The target is a SpoVT-AbrB domain-containing protein from Eubacteriales. Its binding site is a largely hydrophobic patch of β-strands, bordered by loops and helices rich in lysine.

Target sequence: MPQMNKGGKFIFGKSLIRTDGTLRIPPQAMEEYHIADEGKVYLFTGSKITGGFCVTRKGLLHPSKLGHILDDTPPLLDYSAGSGEFIKYKGRSYCWVEISQEGQILLTKKMMDFLKVRPGMELLSIRSSDIAFTMGAKGPLLEKAENYDGEIPLF

The starting binder, a nanobody: QVQLVESGGGLVQAGGSLRLSCAASGRTFSIKAMGWYRQAPGKQRELVAAIYDFGYTLYGDFVKGRFTISRGNAKNTVYLQMNSLSVEDTAVYYCAALDDDLLDLDDPDYWEEYYWGQGTQVTVSS

Structure prediction before any mutation:
């Protein structure tokens, strides 16, 4: 199993943003977070360190210490906001999108411009907490992955 | 669930050095980052230095190479080595820990989600 665990971080793999804006979540992240179970996921802007975006779902986010995000943004909580429309809450921006049972999501051009990602990018999928993982576009973990002796699967 | 205890504060002359320590206990396996923040009287709390569990470090701009954060490999302990201290460094220094690495460590909007120590006073005399 292609895991890069040197230095204490678990890497689920890399995901290619395809020319049509589709992106597949690595199967191990799917399994660990049950991320497709609700048919919808939340995406939020990545940290200054990783860029890209983070992924979670309602059943993980709402009961967590970060559940106030949903309580304070009802259009995200009930999905009445438009899919892929980012809502700013404190220092981050959040949206929801549909996810297929196979773990595919669609990043529209507007979403990609906002997240500063583009087709052809290979995002690094990183375990970030009990409730969310990161699809990282930059930073020291991505650089470390590029120099890793083993194979990191691309999805 | 995580308790933090700082030590090593005190009075020091300008130009001197001081080493702060912070020991974490409790559910420490979940800690993804630890760091030092400071708050001078009448000022906002600010990031001094932080270290992620994967070794990446951050420093506040005012540090300018004078301070170094490090981690005790066998313990859930972080250290702040402070060199070339000046009167402007006088503050209460707080240890903080975070059980995710989703948040930017210098973003005060989410500091209520951190575990905080009680603080240790650093006073630099001229």
């Amino acid at each position: 199993m292609p895991q890069m665990n040197k230095g204490g971080k678990f890497i689920f793999g890399k995901s290619l943003i395809r020319t049509d804006g589709t992106l597949r979540i690595p199967p191990q992240a799917m399994e660990e977070y049950h991320i497709a179970d609700e048919g919808k996921v939340y995406l939020f802007t990545g940290s200054k360190i990783t860029g890209g975006f983070c992924v979670t779902r309602k059943g993980l986010l709402h009961p967590s210490k970060l559940g106030h995000i949903l309580d304070d943004t009802p259009p995200l909580l009930d999905y009445s906001a438009g899919s892929g429309e980012f809502i700013k809450y404190k220092g981050r921006s959040y949206c929801w999108v549909e996810i297929s049972q196979e773990g595919q999501i669609l990043l529209t051009k507007k979403m990609m411009d906002f997240l500063k990602v583009r087709p052809g990018m290979e995002l690094l999928s990183i375990r970030s907490s009990d409730i969310a993982f990161t699809m990282g576009a930059k930073g020291p973990l991505l650089e470390k992955a590029e120099n890793y002796d083993g194979e990191i699967p691309l999805f | 669930q995580v308790q933090l205890v700082e030590s090593g504060g005190g009075l020091v002359q300008a130009g001197g050095s001081l080493r702060l320590s912070c020991a974490a206990s409790g559910r420490t396996f979940s800690i993804k980052a630890m760091g030092w923040y400071r708050q001078a009287p009448g000022k906002q709390r600010e990031l001094v230095a932080a270290i992620y569990d994967f070794g990446y470090t951050l420093y506040g701009d005012f540090v300018k190479g004078r301070f170094t954060i490090s981690r005790g490999n066998a313990k859930n302990t972080v250290y702040l080595q402070m060199n070339s201290l000046s009167v402007e460094d006088t503050a209460v220094y707080y240890c903080a820990a975070l059980d995710d690495d989703l948040l930017d460590l210098d973003d005060p909007d989410y500091w209520e989600e951190y575990y905080w120590g009680q603080g240790t006073q650093v006073t630099v005399s001229s």

Numbering runs sequentially along each chain, not by an antibody scheme. Every structure and outcome here is computed, and none is measured.

The binder's acidic CDR3 loop covers target strand residues F44, C54 and S128 and reaches target lysines K9, K48, K65 and K90. Its CDR2 meets target K9, I49, P140 and L141. Each round alters the running best, initially the starting design, and changes lie in CDR3 unless noted.

Binder L102 rests against target F44, C54, S128 and A132. Does L102→H make predicted binding tighter or looser? Neither; it is predicted to bind about as well, and leucine stays. Histidine adds a hydrogen bond to target R92 but loses A132, perhaps an even trade.

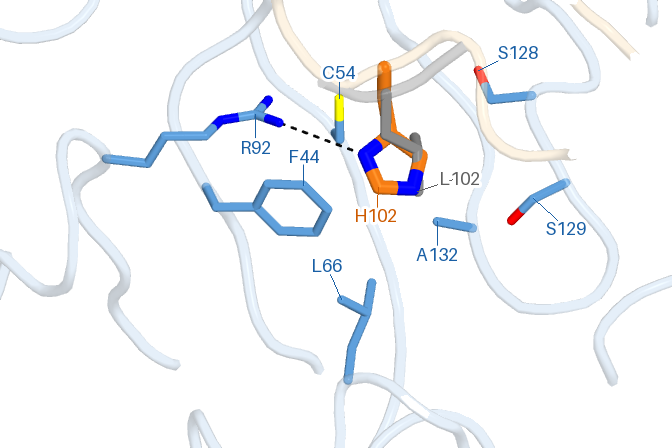
L102→H amid target F44, C54, R92 and A132, with the old side chain gray, the new one orange and target residues blue. Dashes in these pictures mark polar contacts in a single prediction; some don't hold up in repeat predictions, and the text doesn't count them.

Binder L98 grazes target K65, while binder E113 touches target L66 and hydrogen-bonds to H68. How do L98→G and E113→D alter recognition? Predicted recognition is essentially unchanged, and neither is kept. Glycine makes no lasting contact, while aspartate retains both partners and adds a backbone hydrogen bond to target K65, so little of value seems lost.

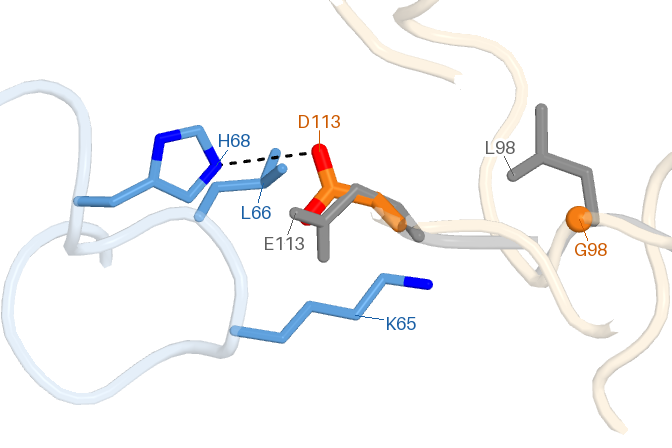
L98→G and E113→D near target K65, L66 and H68.

Is L102→M, replacing the leucine on target F44, C54, S128 and A132, better, worse or the same? Better, by prediction, and it becomes the running best. The contacts are the same and do not explain the gain, though flexible methionine may fit the hydrophobic patch more closely.

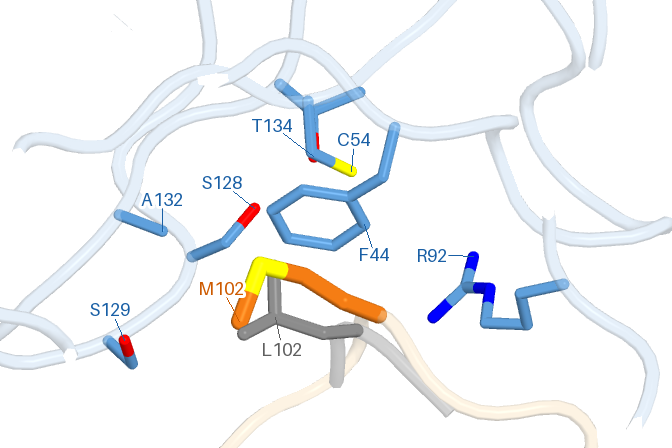
L102→M amid target F44, C54, S128 and A132.

Binder D106 forms a salt bridge with target K48. Gain, loss or no change from D106→N? A predicted loss, so aspartate stays. Asparagine is similar in size but neutral and holds no steady contact, suggesting that the charge matters.

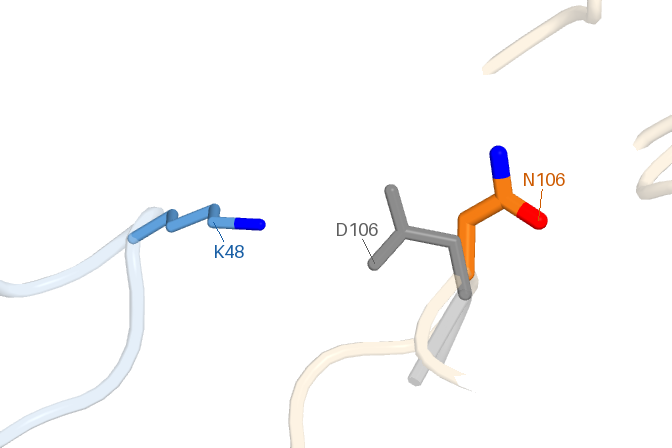
D106→N beside target K48.

Binder D104 lies against target S47 and K48, hydrogen-bonding to the latter's backbone, and binder E113 meets target K65, L66 and H68. Do D104→F and E113→L tighten or loosen binding? Predicted binding is far looser, unfortunately, and both are dropped. The binder cannot be placed reliably. Both changes remove acidic, hydrogen-bonding groups, and this round cannot separate their effects.

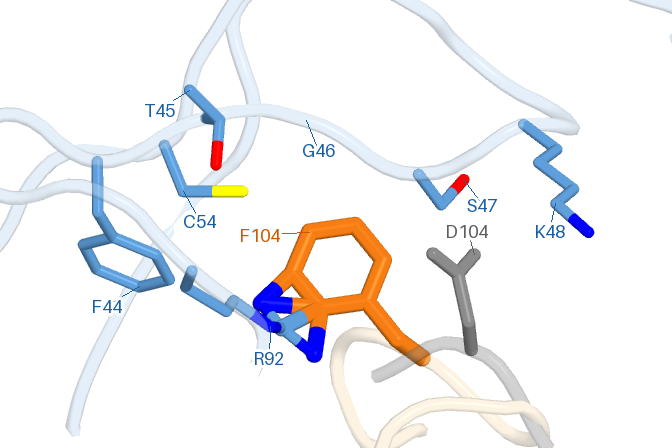
D104→F near target S47, K48 and R92.

Binder D107 only brushes target G91. How does D107→S alter recognition? Modelled recognition is about the same, and the running best stands. Serine finds no stable partner, so this position appears to contribute little.

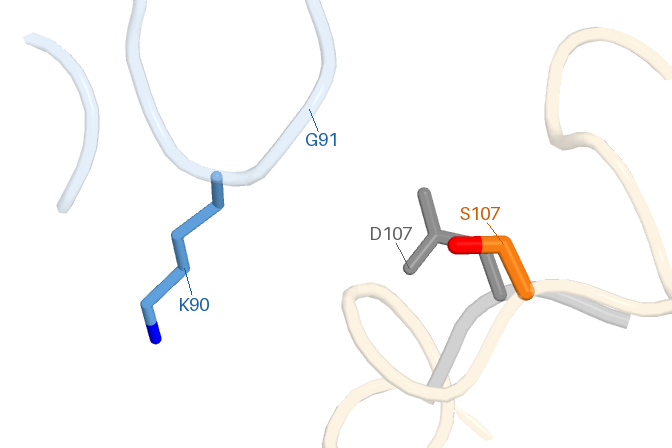
D107→S near target K90 and G91.

Is D104→Y alone, replacing the aspartate against target S47 and K48, better, worse or the same? Far worse in the prediction, and it is discarded. No dependable binding arrangement emerges. The ring may be too large here, and it probably cannot reproduce aspartate's bond to the target backbone.

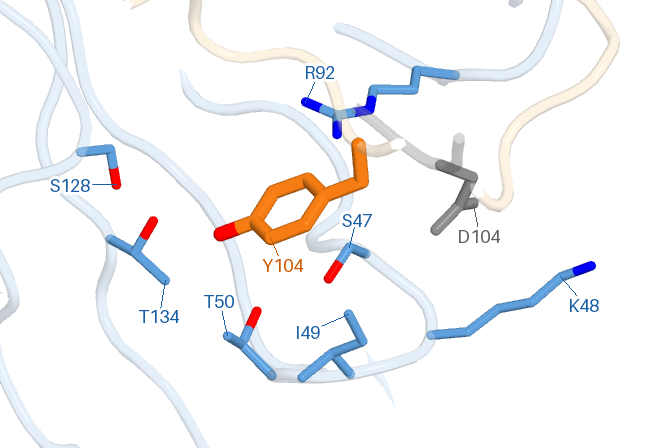
D104→Y near target S47, K48 and I49.

Gain, loss or no change from D104→L, at that same contact with target S47 and K48? A large predicted loss, so aspartate remains. The binder's placement is again uncertain. Leucine is much nearer aspartate's size, which suggests that lost charge or hydrogen bonding matters beyond bulk.

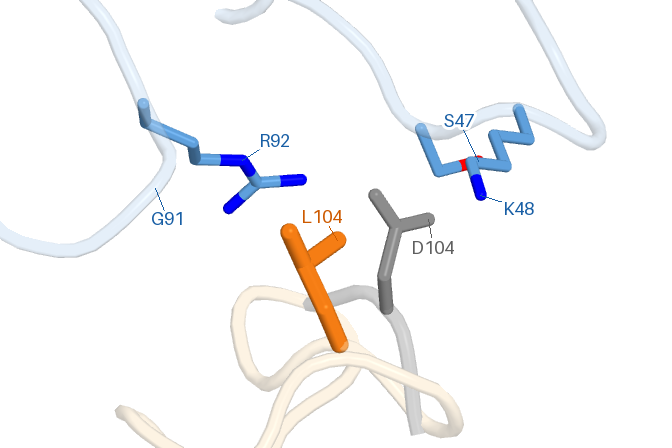
D104→L near target S47, K48, G91 and R92.

Does D104→W, putting an indole where aspartate bonds to the target K48 backbone, bind more tightly or more loosely? Far more loosely, as modelled, and it is not kept. There is no trustworthy complex to inspect, but like the other replacements here, tryptophan lacks the small acidic group this target loop seems to favor.

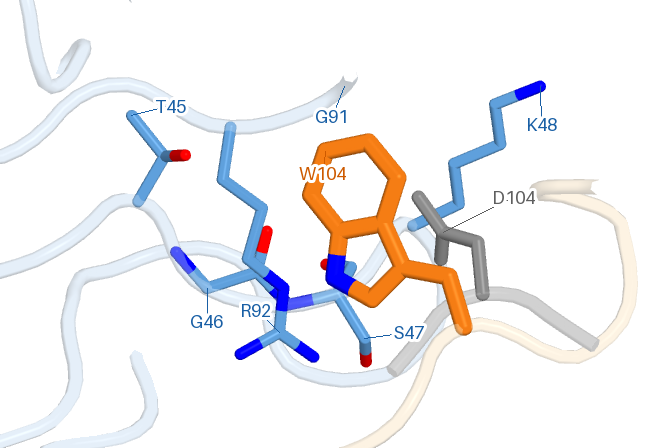
D104→W near target G46, S47, K48 and R92.

Binder M102 sits on the hydrophobic patch, while binder Y110 leans on target R92 and hydrogen-bonds to the target K90 backbone. How do M102→Y and Y110→D alter recognition? Predicted recognition worsens, and both are dropped. The new tyrosine keeps the patch and reaches target L66 but loses a backbone hydrogen bond to target R92, with which the aspartate now forms a salt bridge. Crowding at 102 or loss of the ring at 110 could be responsible.

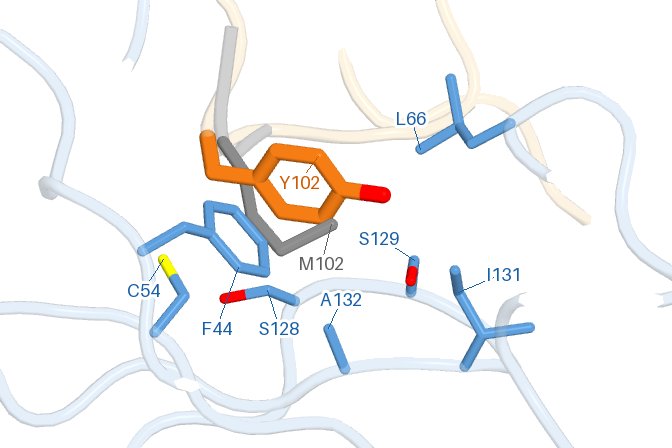
M102→Y amid target F44, C54, L66 and A132.

Binder Y52, in CDR2, touches target I49, and binder D100 skims target L66, S128 and S129. Is Y52→F with D100→I better, worse or the same? Worse, as computed, so neither is kept. Phenylalanine retains target I49 and isoleucine settles against target K65 and L66, but binder D101 loses its hydrogen bonds to target S128. Isoleucine may pull the loop out of line, though its effect is not isolated.

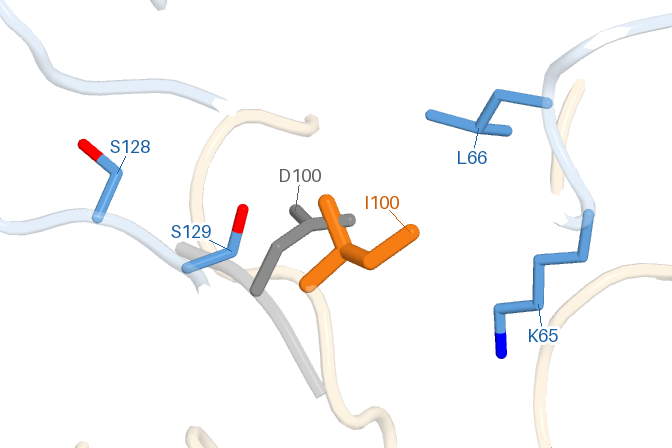
D100→I near target K65, L66, S128 and S129.

Binder L103 presses against target R92. Gain, loss or no change from L103→V? A predicted gain, carried forward alongside M102. Valine only grazes target S47 and R92, while binder Y110 gains contact with target G91 and a hydrogen bond to its backbone. The shorter side chain may let the loop settle closer.

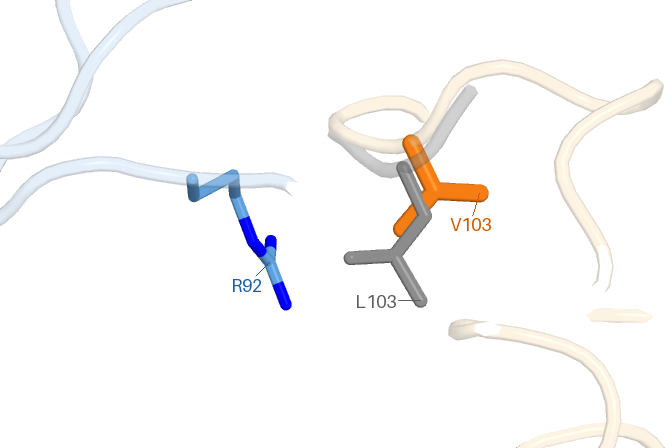
L103→V beside target R92.

Binder E113 now forms a salt bridge with target R92, besides meeting K65 and L66. Does E113→D tighten or loosen binding? Neither; expected binding is about equal, and glutamate stays. Aspartate exchanges the salt bridge for a hydrogen bond to target H68, apparently at little cost.

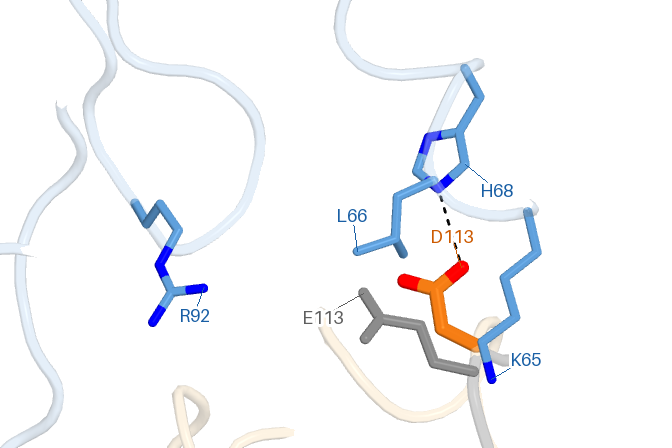
E113→D near target K65, L66, H68 and R92.

Binder D101 forms a salt bridge with target K9 and hydrogen-bonds to target S128 through both backbone and side chain. How does D101→Y alter recognition? Predicted recognition is about unchanged, so aspartate stays. Tyrosine keeps the backbone pairing, adds a backbone bond to target S47 and lies against target I126 and L141. These may offset the salt bridges that both this position and binder D53 lose with target K9.

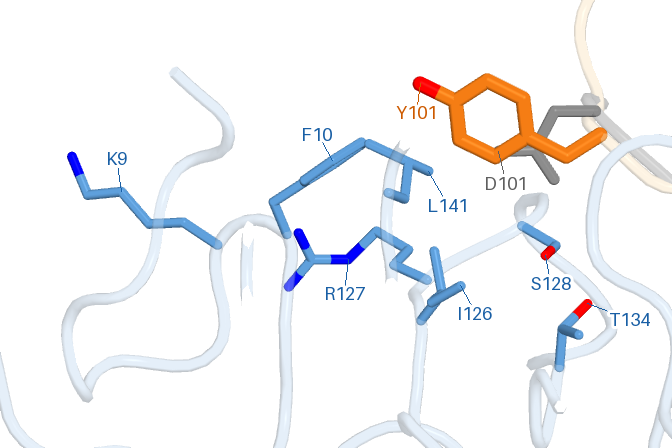
D101→Y near target K9, I126, S128 and L141.

Binder D101 and D106 pair with target K9 and K48, respectively. Is D101→H with D106→W better, worse or the same? Worse, by prediction, and both are discarded. Histidine bonds to the target backbone at R127 and S128, and tryptophan rests on target K48, but both salt bridges vanish, as do CDR2 contacts with target K9 and I49. Lost charge pairing is a plausible cause, with each change's share unknown.

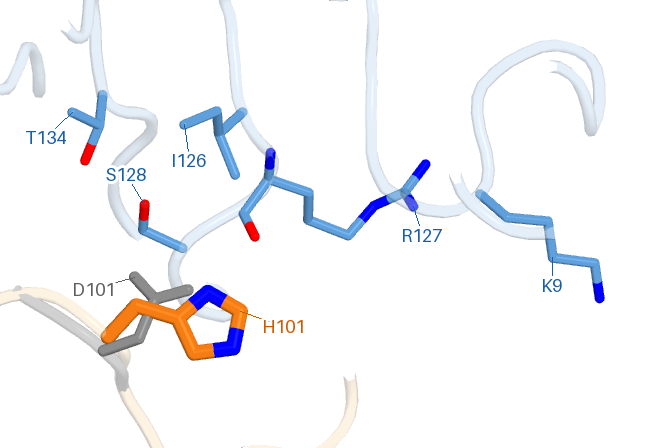
D101→H near target K9, R127 and S128.

Gain, loss or no change from D101→T, replacing the aspartate that engages target K9 and S128? A predicted loss, and the running best holds. Threonine keeps the hydrogen bonds to target S128 but loses the salt bridge, and binder D53 and F54 also release target K9. It is probably too small to compensate as tyrosine seems to.

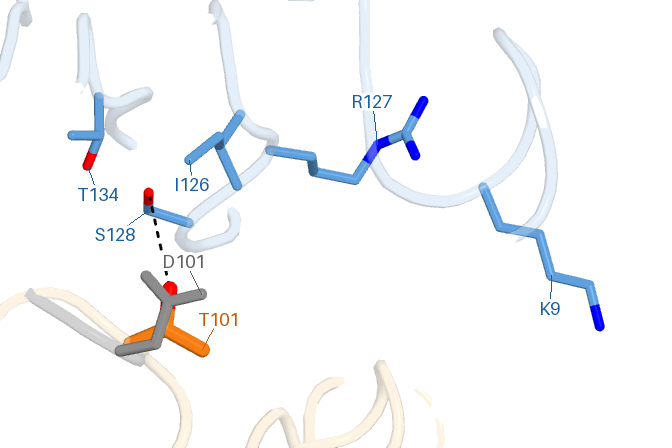
D101→T near target K9, I126 and S128.

Binder D100 lightly touches target S128 and S129, and binder E112 forms a salt bridge with target K90. Do D100→N and E112→D tighten or loosen binding? Predicted binding is tighter, and both are kept. Asparagine makes the same faint contacts and aspartate retains the salt bridge, so the contacts do not explain the gain, and neither change can be credited alone.

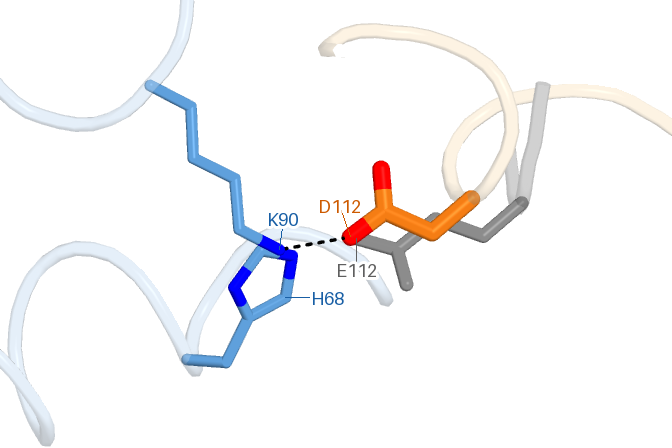
E112→D near target H68 and K90.

The best design overall carries D100→N, L102→M, L103→V and E112→D. It is predicted to bind far better than the start, with a confidently modelled interface.

Final sequence: QVQLVESGGGLVQAGGSLRLSCAASGRTFSIKAMGWYRQAPGKQRELVAAIYDFGYTLYGDFVKGRFTISRGNAKNTVYLQMNSLSVEDTAVYYCAALDNDMVDLDDPDYWDEYYWGQGTQVTVSS

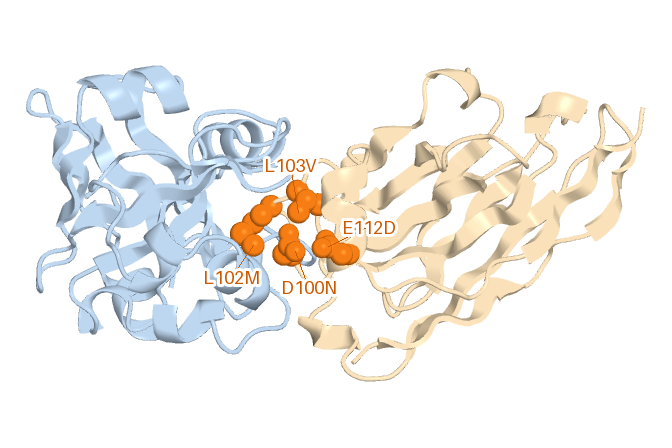
The final complex, with the target pale blue, the binder pale orange and side chains that differ from the start as orange spheres.

The predictions favor a binder that covers this target's hydrophobic patch and meets the surrounding lysines with acids. At the centre, they prefer flexible methionine at binder 102, over target F44, C54 and A132, with compact valine at 103. Around it, they favor aspartate at binder 104 for the target K48 backbone, at 106 for that lysine's charge, and at 101 for target K9 and S128, although tyrosine does about as well at 101. Either acid serves at binder 113, and asparagine at 100 with aspartate at 112 is favored as a pair. The modelled interface also rests on CDR2 aromatics against target I49, P140 and L141, and on binder Y110 against target G91 and R92, though none is changed alone. Above all, the predictions argue against hydrophobic or aromatic residues at binder 104, and then against giving up the salt bridges to target K9 or K48 without compensating contacts.